# Nanobody design against an Achromobacter DUF982 domain-containing protein

Target sequence: MRSIPHADAIAFRGQLASFEFPSTARDARQAARTWFEAAPDMSPAQYRDQLFIEHCKGKADSPLERRIRRDAFKQAFALAMGHIVVEEARLHALPA

Starting nanobody, numbered sequentially along the chain: EVQLVESGGGLVQAGGSLRLSCVASGITFEDSAFAWYRQPPGNERDWVATIMDDFTDEADSVKGRFTVSRDNAKNTLYLQMNSLEPEDTATYYCWDFNNRIWGQGTLVTVSS

Structure prediction before any mutation:
């Protein structure tokens, strides 16, 4: 019996990364900045999920494509949030 | 009054493990998003990991070694740090995105 416990999962994730959606990542990054700058009356996760629904309007995704797009949106949003905080910290460390 | 308190830092040998905790008070913990950052000696603060709802992500430099998680019943954020390297030496801070506050930090020193 052949067992490839982690190699298949890594190769599968590599294949999913090759289906990246540049416009999806771009819209996610913009959504993160808008939340951060405007501080809407929503949690970051609620805002992210609302903007993902708007991003997907008009797209004829298969169930697999929609899962990949959702993961890409969540990843790009979270990464952008992390970078925005570092950027803000640097700005506040340089008083006027 | 909102407060974040990190703990669990210390001195550890390379290859070792540590689990950091960040206890939040004065907030609705499950509604907030959190992150870990670290500041190596003499350097700027860098992003380490984010948890937002059940979604998590880690910086490439720690992916596969560090795992962020949370326990909403205990209002506690965790960072499990495995396979530690001397380059992981830093003060580790937790961050609350909703309230935009930092904890005081906990020092992790990894010796070779």
């Amino acid at each position: 019996m052949r067992s490839i416990p982690h190699a298949d999962a890594i190769a599968f994730r590599g294949q999913l990364a090759s289906f990246e959606f540049p416009s999806t990542a771009r819209d996610a990054r913009q959504a993160a900045r808008t939340w951060f700058e405007a501080a809407p009356d929503m949690s970051p996760a609620q805002y992210r999920d609302q903007l993902f629904i708007e991003h997907c309007k008009g797209k004829a995704d298969s169930p697999l494509e929609r899962r990949i797009r959702r993961d890409a949106f969540k990843q790009a949003f979270a990464l952008a949030m992390g970078h925005i905080v570092v950027e803000e910290a640097r700005l506040h460390a340089l008083p006027a | 009054e909102v407060q974040l308190v990190e703990s669990g830092g210390g001195l550890v040998q390379a290859g070792g493990s540590l689990r950091l905790s960040c206890v939040a008070s004065g907030i609705t913990f499950e509604d907030s998003a959190f992150a870990w950052y670290r500041q190596p000696p003499g350097n700027e603060r860098d992003w380490v990991a984010t948890i937002m709802d059940d979604f998590t992500d880690e910086a490439d430099s720690v992916k596969g070694r560090f795992t962020v998680s949370r326990d909403n019943a205990k209002n506690t954020l965790y960072l499990q740090m495995n396979s530690l390297e001397p380059e992981d030496t830093a003060t580790y801070y937790c961050w609350d995105f909703n309230n935009r506050i930092w904890g005081q930090g906990t020092l992790v020193t990894v010796s070779s």

Every structure and statement about binding here came from computational prediction, not from measurement.

Variant 1. The nanobody received p.Ala33Ile in CDR1 and p.Arg100Ile in CDR3. Ala33 had rested on target Pro44, while Arg100 had lain against target Phe36 and hydrogen-bonded to its backbone. The predicted interaction was greatly weakened, and the starting nanobody remained the working design. No reliable pose emerged. Isoleucine has no side-chain donor to replace arginine's, though added bulk at position 33 could also have been responsible.

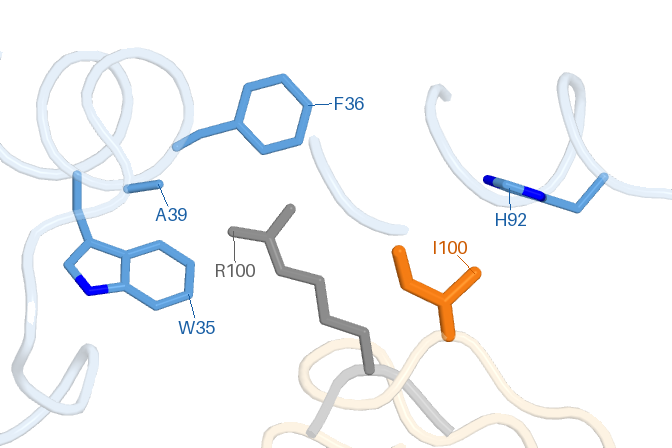
The p.Arg100Ile change near target Trp35, Phe36 and Ala39, with the old side chain gray, the new one orange and target residues blue. Throughout, dashed lines are the polar contacts of just the one model drawn; the text follows the consensus of the predictions, so the two can differ.

Variant 2. This paired p.Phe55Leu in CDR2 with p.Phe97Ser in CDR3. Phe55 had touched target Lys74, Gln75 and Ala78, and Phe97 had covered target Trp35, Met81 and Val85. The pair sharply reduced predicted binding and was dropped. The complex could not be modelled with confidence. Serine would plausibly leave the hydrophobic patch under position 97 uncovered.

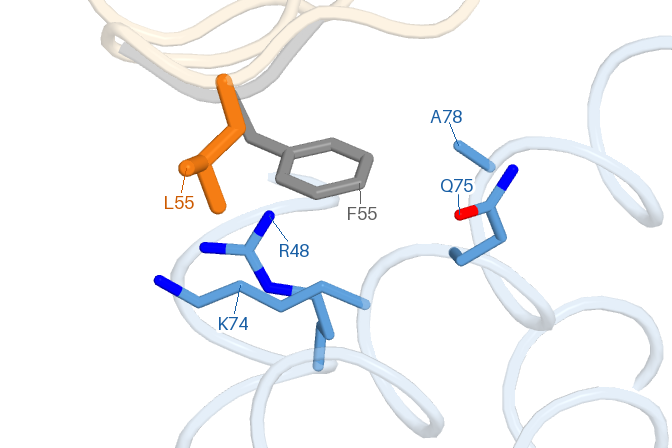
The p.Phe55Leu change, overlaid on the earlier pose, near target Lys74, Gln75 and Ala78.

Variant 3. Both changes, p.Thr50Pro and p.Met52Thr, were in CDR2. Thr50 had grazed target Ala78, whereas Met52 had nestled among target Pro44, Ala45, Phe77 and Met81. Predicted binding was severely impaired, and neither change was kept. The binding position became uncertain. Threonine lacks methionine's flexible reach, and proline may have distorted the nanobody's backbone.

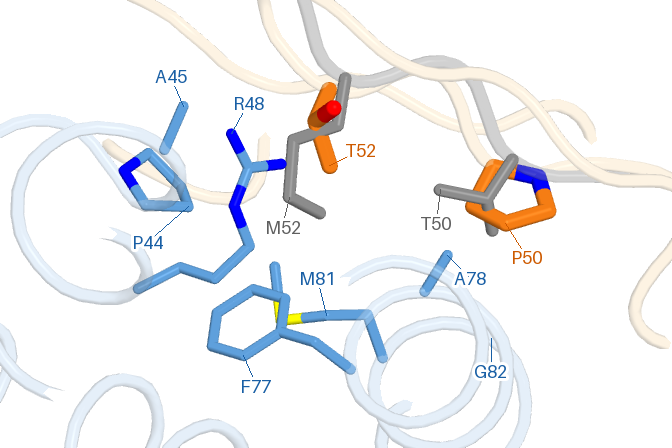
The p.Met52Thr and p.Thr50Pro changes near target Pro44, Ala45, Phe77, Ala78 and Met81.

Variant 4. Here p.Asp53Trp in CDR2 accompanied p.Phe97Tyr. Asp53 had contacted target Ala45, and Phe97 the patch formed by target Trp35, Met81 and Val85. The complex was predicted to be far less tight than that of the working design, which stayed in place. No dependable pose was found. Replacing a small acid with tryptophan was the more drastic change, but its effect could not be separated from the tyrosine's.

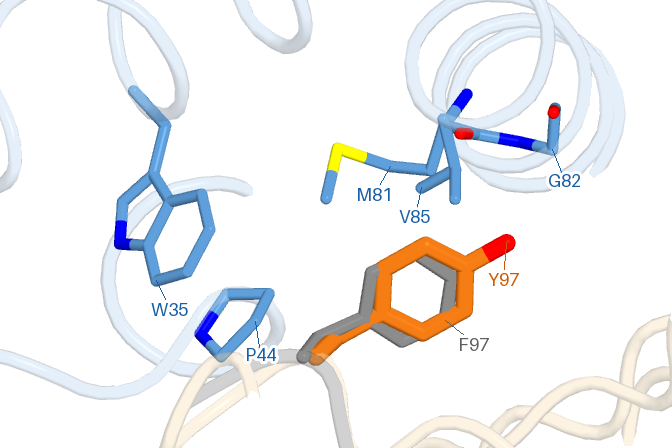
The p.Phe97Tyr change near target Trp35, Met81, Gly82 and Val85.

Variant 5. The changes were p.Asp31His in CDR1 and p.Trp95Val in CDR3. Asp31 had brushed target Ser43, and Trp95 had leaned on target Val85. Modelled binding held about steady, and the working design was retained. His31 only skimmed target Ser43 and Pro44, and Val95 made no lasting contact. Nearby packing rearranged, with nanobody Asn98 taking over from Phe97 on target Trp35. The large ring at position 95 therefore seemed dispensable in this setting.

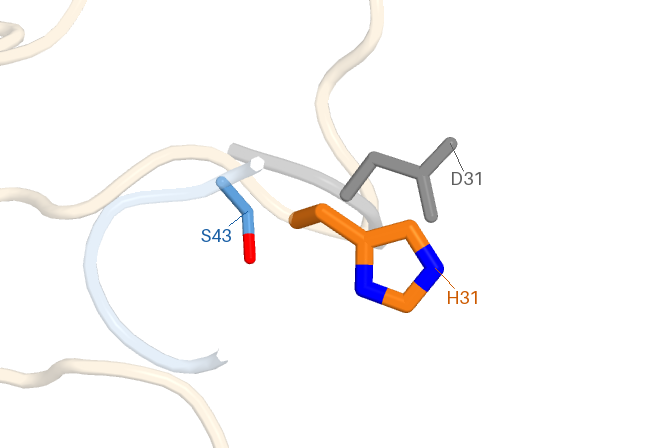
The p.Asp31His change beside target Ser43.

Variant 6. This combined p.Phe55Met with p.Phe97Asn, removing the rings that had met target Lys74, Gln75 and Ala78, and target Trp35, Met81 and Val85, respectively. The modelled interaction was much weaker, and the variant was set aside. It had no trustworthy pose. Like serine, the small, polar asparagine was probably a poor cover for the hydrophobic surface opposite position 97.

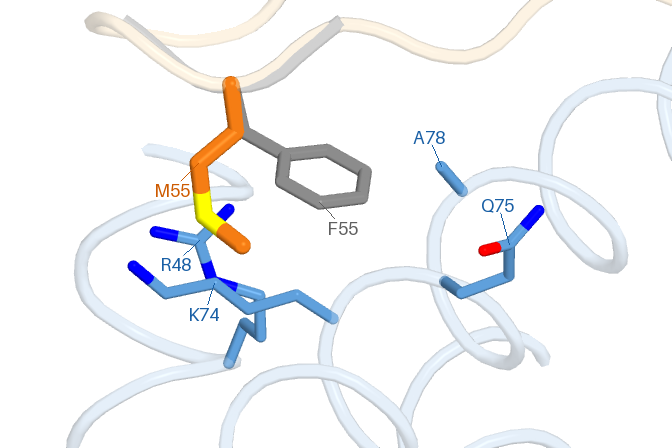
The p.Phe55Met change, overlaid on the earlier pose, near target Lys74, Gln75 and Ala78.

Variant 7. Next came p.Phe55Arg with p.Asn98Asp in CDR3. Phe55 had lain along target Lys74, Gln75 and Ala78, and Asn98 against target Pro44. Together they improved predicted binding, and this became the working design. Arg55 still packed against target Lys74 and Gln75 and added a salt bridge to target Asp71, while Asp98 stayed on target Pro44. Arginine's long stem and charged tip probably suited this polar stretch of helix, although Asp98 may have contributed too.

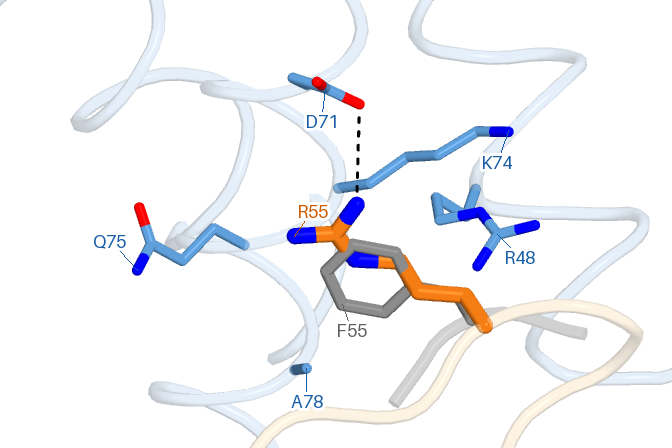
The p.Phe55Arg change near target Asp71, Lys74, Gln75 and Ala78.

Variant 8. The changes were p.Ala33Val and p.Arg100Lys. Ala33 had touched target Pro44, and Arg100 had engaged target Phe36 through packing and a backbone hydrogen bond. Binding was predicted to be heavily impaired, so both were discarded. Val33 and Lys100 preserved those contacts, but nanobody Arg55 lost its salt bridge to target Asp71. That loss may have mattered, yet the local contacts did not explain so large a decline.

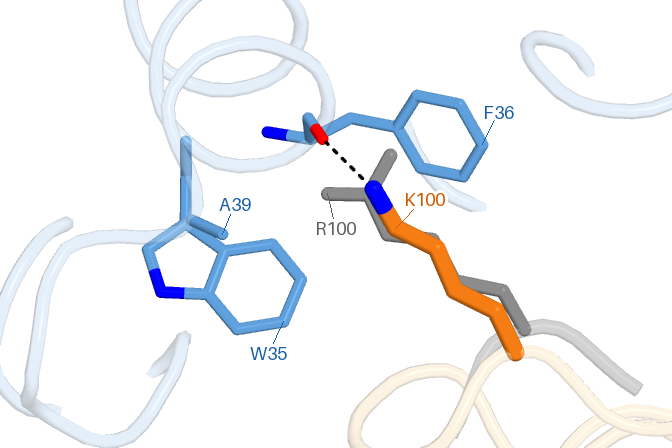
The p.Arg100Lys change near target Trp35, Phe36 and Ala39.

Variant 9. This joined p.Arg55Glu to p.Arg100Tyr. Arg55 had formed the salt bridge with target Asp71, and Arg100 had bonded to the backbone of target Phe36. The complex was expected to bind far less tightly, and the working design stood. No convincing pose remained. Glutamate would face a like charge at target Asp71, and tyrosine probably could not reproduce arginine's hydrogen-bonding geometry.

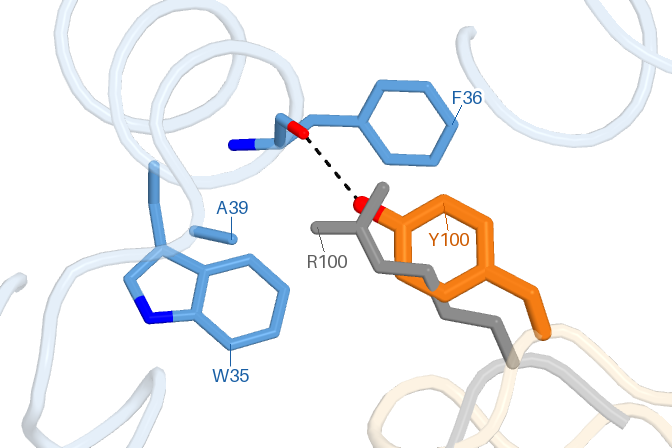
The p.Arg100Tyr change near target Trp35, Phe36 and Ala39.

Variant 10. CDR2 received p.Asp53Glu and p.Asp57Val. In the working design, Asp53 had sat near the similarly charged target Asp49, and Asp57 against target Ala78. Predicted binding rose, and both changes were carried forward. Val57 packed on target Ala78 and Leu79, Glu53 lightly touched target Ala45, and nanobody Arg55 gained a hydrogen bond to target Gln75. A compact hydrophobic residue likely suited the surface opposite position 57, and the longer acid at 53 may have eased repulsion.

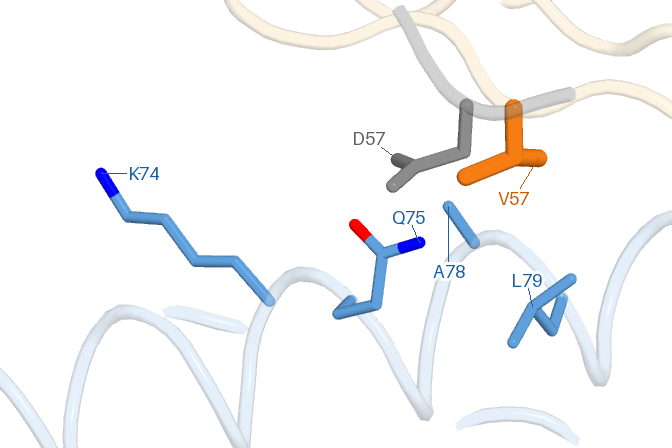
The p.Asp57Val change near target Gln75, Ala78 and Leu79.

Variant 11. The pair was p.Met52Tyr and p.Arg100Leu. Met52 had fitted among target Pro44, Ala45, Phe77 and Ala78, and Arg100 had held target Phe36. The predicted interaction was greatly weakened, and the pair was not adopted. The nanobody could not be placed reliably. A rigid ring may have crowded the methionine's site, while leucine offered no side-chain hydrogen bond.

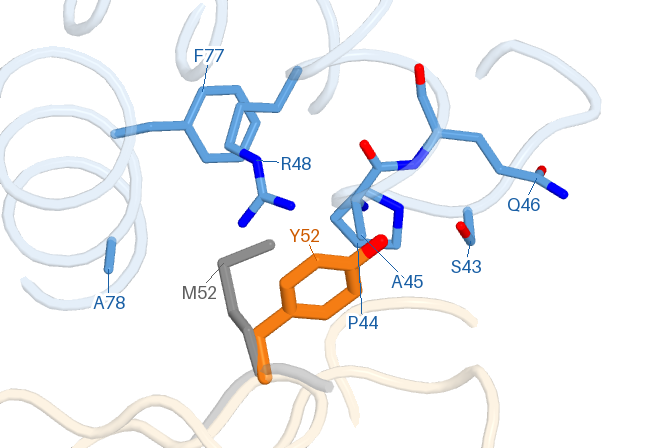
The p.Met52Tyr change, overlaid on the earlier pose, near target Pro44, Ala45, Phe77 and Ala78.

Variant 12. Here p.Met52Ile came with p.Phe97Trp. Met52 had contacted target Pro44, Ala45, Phe77 and Ala78, and Phe97 target Trp35, Met81 and Val85. The changes cut predicted binding steeply and were dropped. The nanobody shifted, leaving Ile52 just grazing target Val85 and Trp97 just grazing target Gly82, and its Arg55 lost the hydrogen bond to target Gln75. Both replacements were hydrophobic, which suggested that shape mattered at one or both sites.

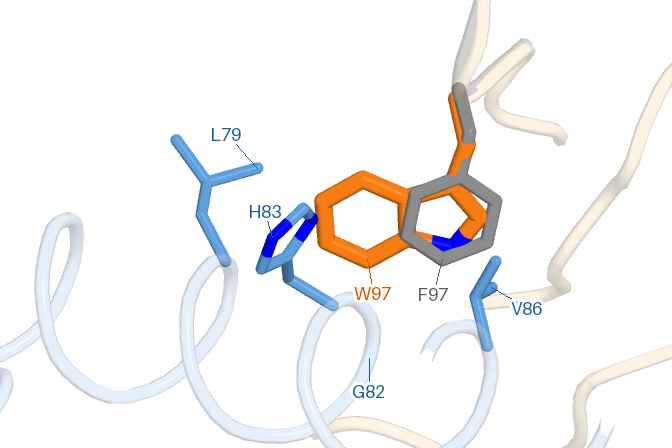
The p.Phe97Trp change, with the old binder overlaid on the new pose, near target Leu79, Gly82, His83 and Val86.

Variant 13. CDR3 received p.Phe97His and p.Asp98Thr. Phe97 had covered target Trp35, Met81 and Val85, while Asp98 had made glancing contact with target Trp35, Ser43 and Pro44. Modelled binding was badly impaired, leaving the working design unchanged. No pose was well supported. Histidine's smaller, more polar ring may have matched the patch poorly, though the loss of the neighbouring acid could also have counted.

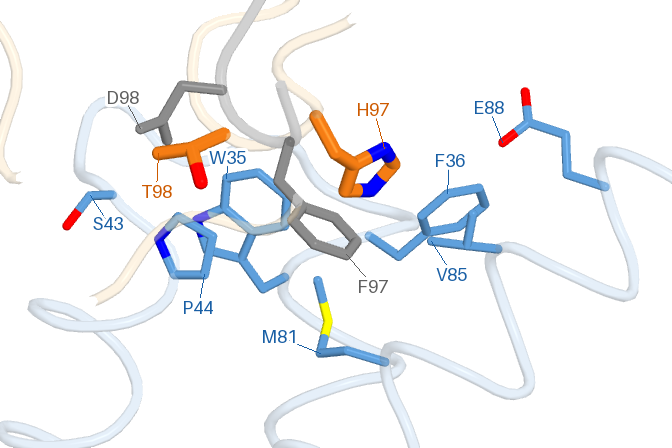
The p.Phe97His and p.Asp98Thr changes near target Trp35, Pro44, Met81 and Val85.

Variant 14. This combined p.Thr50Gly with p.Phe97Ile. Thr50 had skimmed target Ala78 and Gly82, and Phe97 had rested on target Trp35, Met81 and Val85. The predicted complex was far looser than the working design's, and neither change was retained. Its arrangement was uncertain. Branched isoleucine may not have replaced a flat ring, and glycine may have made CDR2 too flexible.

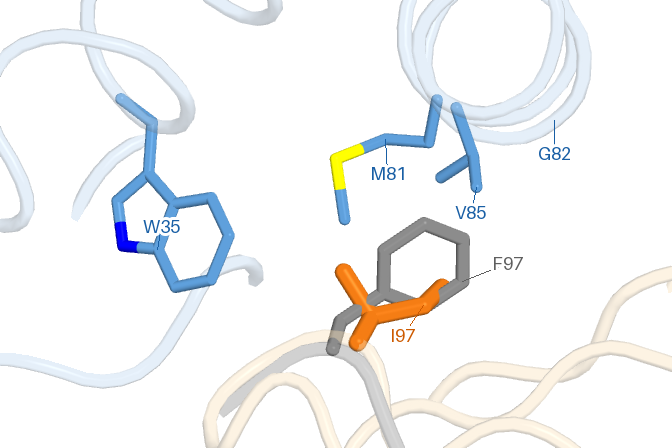
The p.Phe97Ile change, overlaid on the earlier pose, near target Trp35, Met81 and Val85.

Variant 15. The changes were p.Ser32Asp in CDR1 and p.Phe97Tyr. Ser32 had made no persistent target contact, and Phe97 had packed against target Trp35, Met81 and Val85. Binding increased in the model, making this the working design. Tyr97 kept that packing and hydrogen-bonded to the backbone of target Met81 and Gly82, while nanobody Arg100 gained a bond to the backbone of target Trp35. Asp32 stayed clear of the target, so the tyrosine hydroxyl was the likelier, though not isolated, cause. Variant 4 had also carried Tyr97, suggesting that Trp53 or the earlier background accounted for that result.

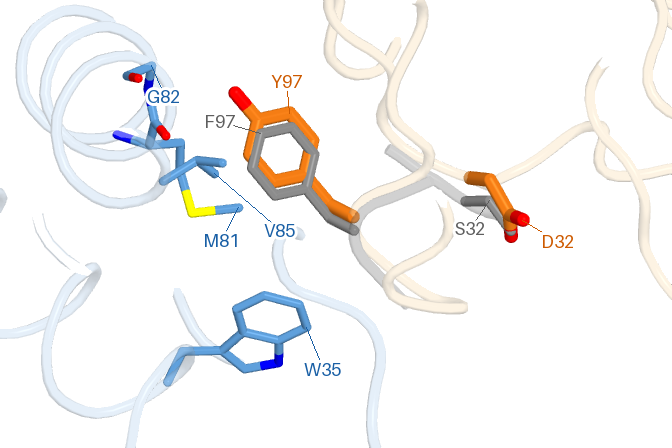
The p.Phe97Tyr and p.Ser32Asp changes, with target Trp35, Met81, Gly82 and Val85.

Variant 16. This paired p.Glu53Ile with p.Arg100Leu. Glu53 had by now packed on target Ala45 and formed a salt bridge with target Arg48. Arg100 had bonded to the backbone of target Trp35 and Phe36 and touched target Ala39. The predicted interaction was much weakened, and the variant was discarded. No credible pose was obtained, probably because neither hydrophobic side chain could supply the lost polar links.

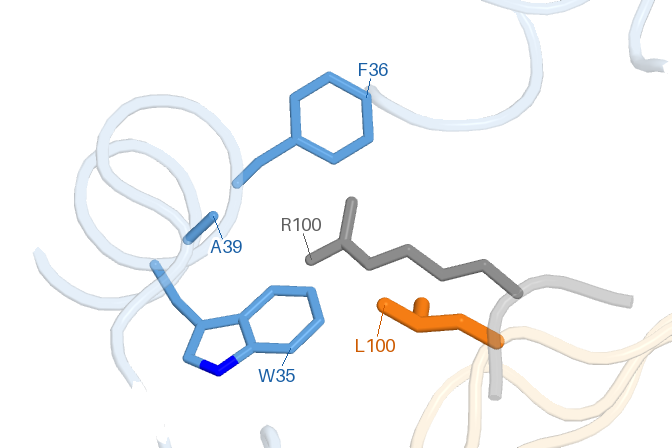
The p.Arg100Leu change near target Trp35, Phe36 and Ala39.

Variant 17. Here p.Arg55Ser accompanied p.Asp98Asn. Arg55 had engaged target Asp71, Lys74 and Gln75, and Asp98 had rested on target Pro44. The pair reduced predicted binding and was not kept. Ser55 only brushed target Arg48, Lys74 and Ala78, and Asn98 only brushed target Trp35 and Pro44. Nanobody Asp54 formed salt bridges with target Arg48 and Lys74 as Glu53 lost its own. These apparently did not compensate, and serine was probably too short to span arginine's site.

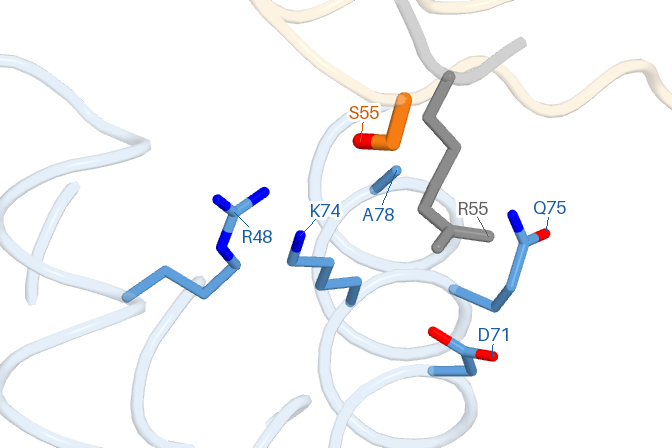
The p.Arg55Ser change near target Arg48, Asp71, Lys74 and Gln75.

Variant 18. The changes were p.Val57Tyr and p.Asp98Asn. Val57 had sat on target Ala78 and Leu79, and Asp98 on target Pro44. Predicted binding was impaired, and the working design was retained. Tyr57 lay against target Lys74, Gln75 and Ala78, giving up target Leu79, and Asn98 again made only light contact. Nanobody Arg55 lost its bond to target Gln75 and lay near the positive target Lys74. The ring may have crowded Arg55, although Asn98, shared with variant 17, could also have been costly.

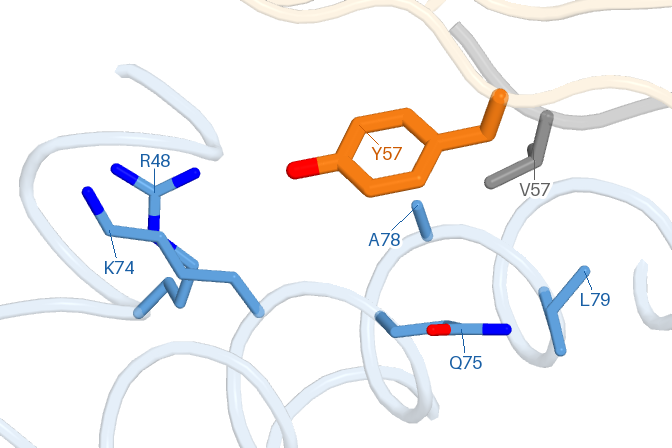
The p.Val57Tyr change near target Lys74, Gln75, Ala78 and Leu79.

Variant 19. CDR3 received p.Trp95Tyr and p.Tyr97Thr. Trp95 had touched target Val85, while Tyr97 had covered target Trp35, Met81 and Val85 and bonded to the target backbone. The complex was predicted to bind far less tightly, and the changes were dropped. No reliable pose resulted. Since position 95 had tolerated valine, losing the ring and its hydroxyl at 97 was the more likely cause.

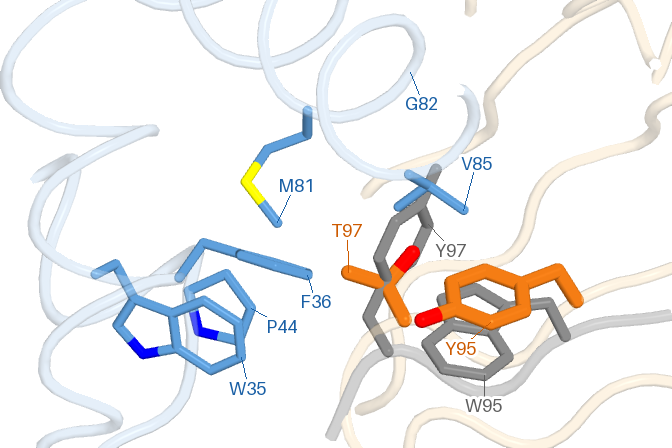
The p.Tyr97Thr and p.Trp95Tyr changes near target Trp35, Met81, Gly82 and Val85.

The best design was variant 15, which carried p.Ser32Asp, p.Asp53Glu, p.Phe55Arg, p.Asp57Val, p.Phe97Tyr and p.Asn98Asp. It had a confidently modelled interface and was predicted to bind far better than the starting nanobody.

Final sequence: EVQLVESGGGLVQAGGSLRLSCVASGITFEDDAFAWYRQPPGNERDWVATIMEDRTVEADSVKGRFTVSRDNAKNTLYLQMNSLEPEDTATYYCWDYDNRIWGQGTLVTVSS

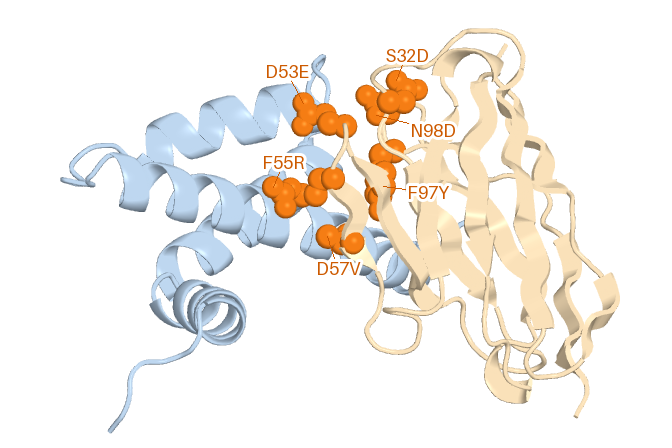
The whole final complex, with the target pale blue, the nanobody pale orange and side chains that differ from the start shown as orange spheres.

The predictions favored a nanobody with hydrophobic packing on the target's helices, flanked by polar links. In CDR3, they favored Tyr97 over target Trp35, Met81 and Val85, with its hydroxyl reaching the backbone, and Arg100 against the backbone of target Trp35 and Phe36. Asp98 was the preferred neighbour for target Pro44. In CDR2, they favored flexible Met52 between target Pro44 and Phe77, acidic Glu53 by target Arg48, long and positive Arg55 by target Asp71, and compact Val57 on target Ala78 and Leu79. Framework residues Tyr37, Glu44, Trp47 and Trp102, never varied, completed the interface from target Leu79 to Arg90, including a salt bridge from Glu44 to target Arg90.

The predictions disfavored variants that replaced Met52 or Arg100, enlarged Ala33, altered Thr50, or put anything other than phenylalanine or tyrosine at 97. The same held for hydrophobic residues at 53, a short or acidic residue at 55, and a bulky ring at 57. Because all changes came in pairs, these preferences remained inferences about individual positions.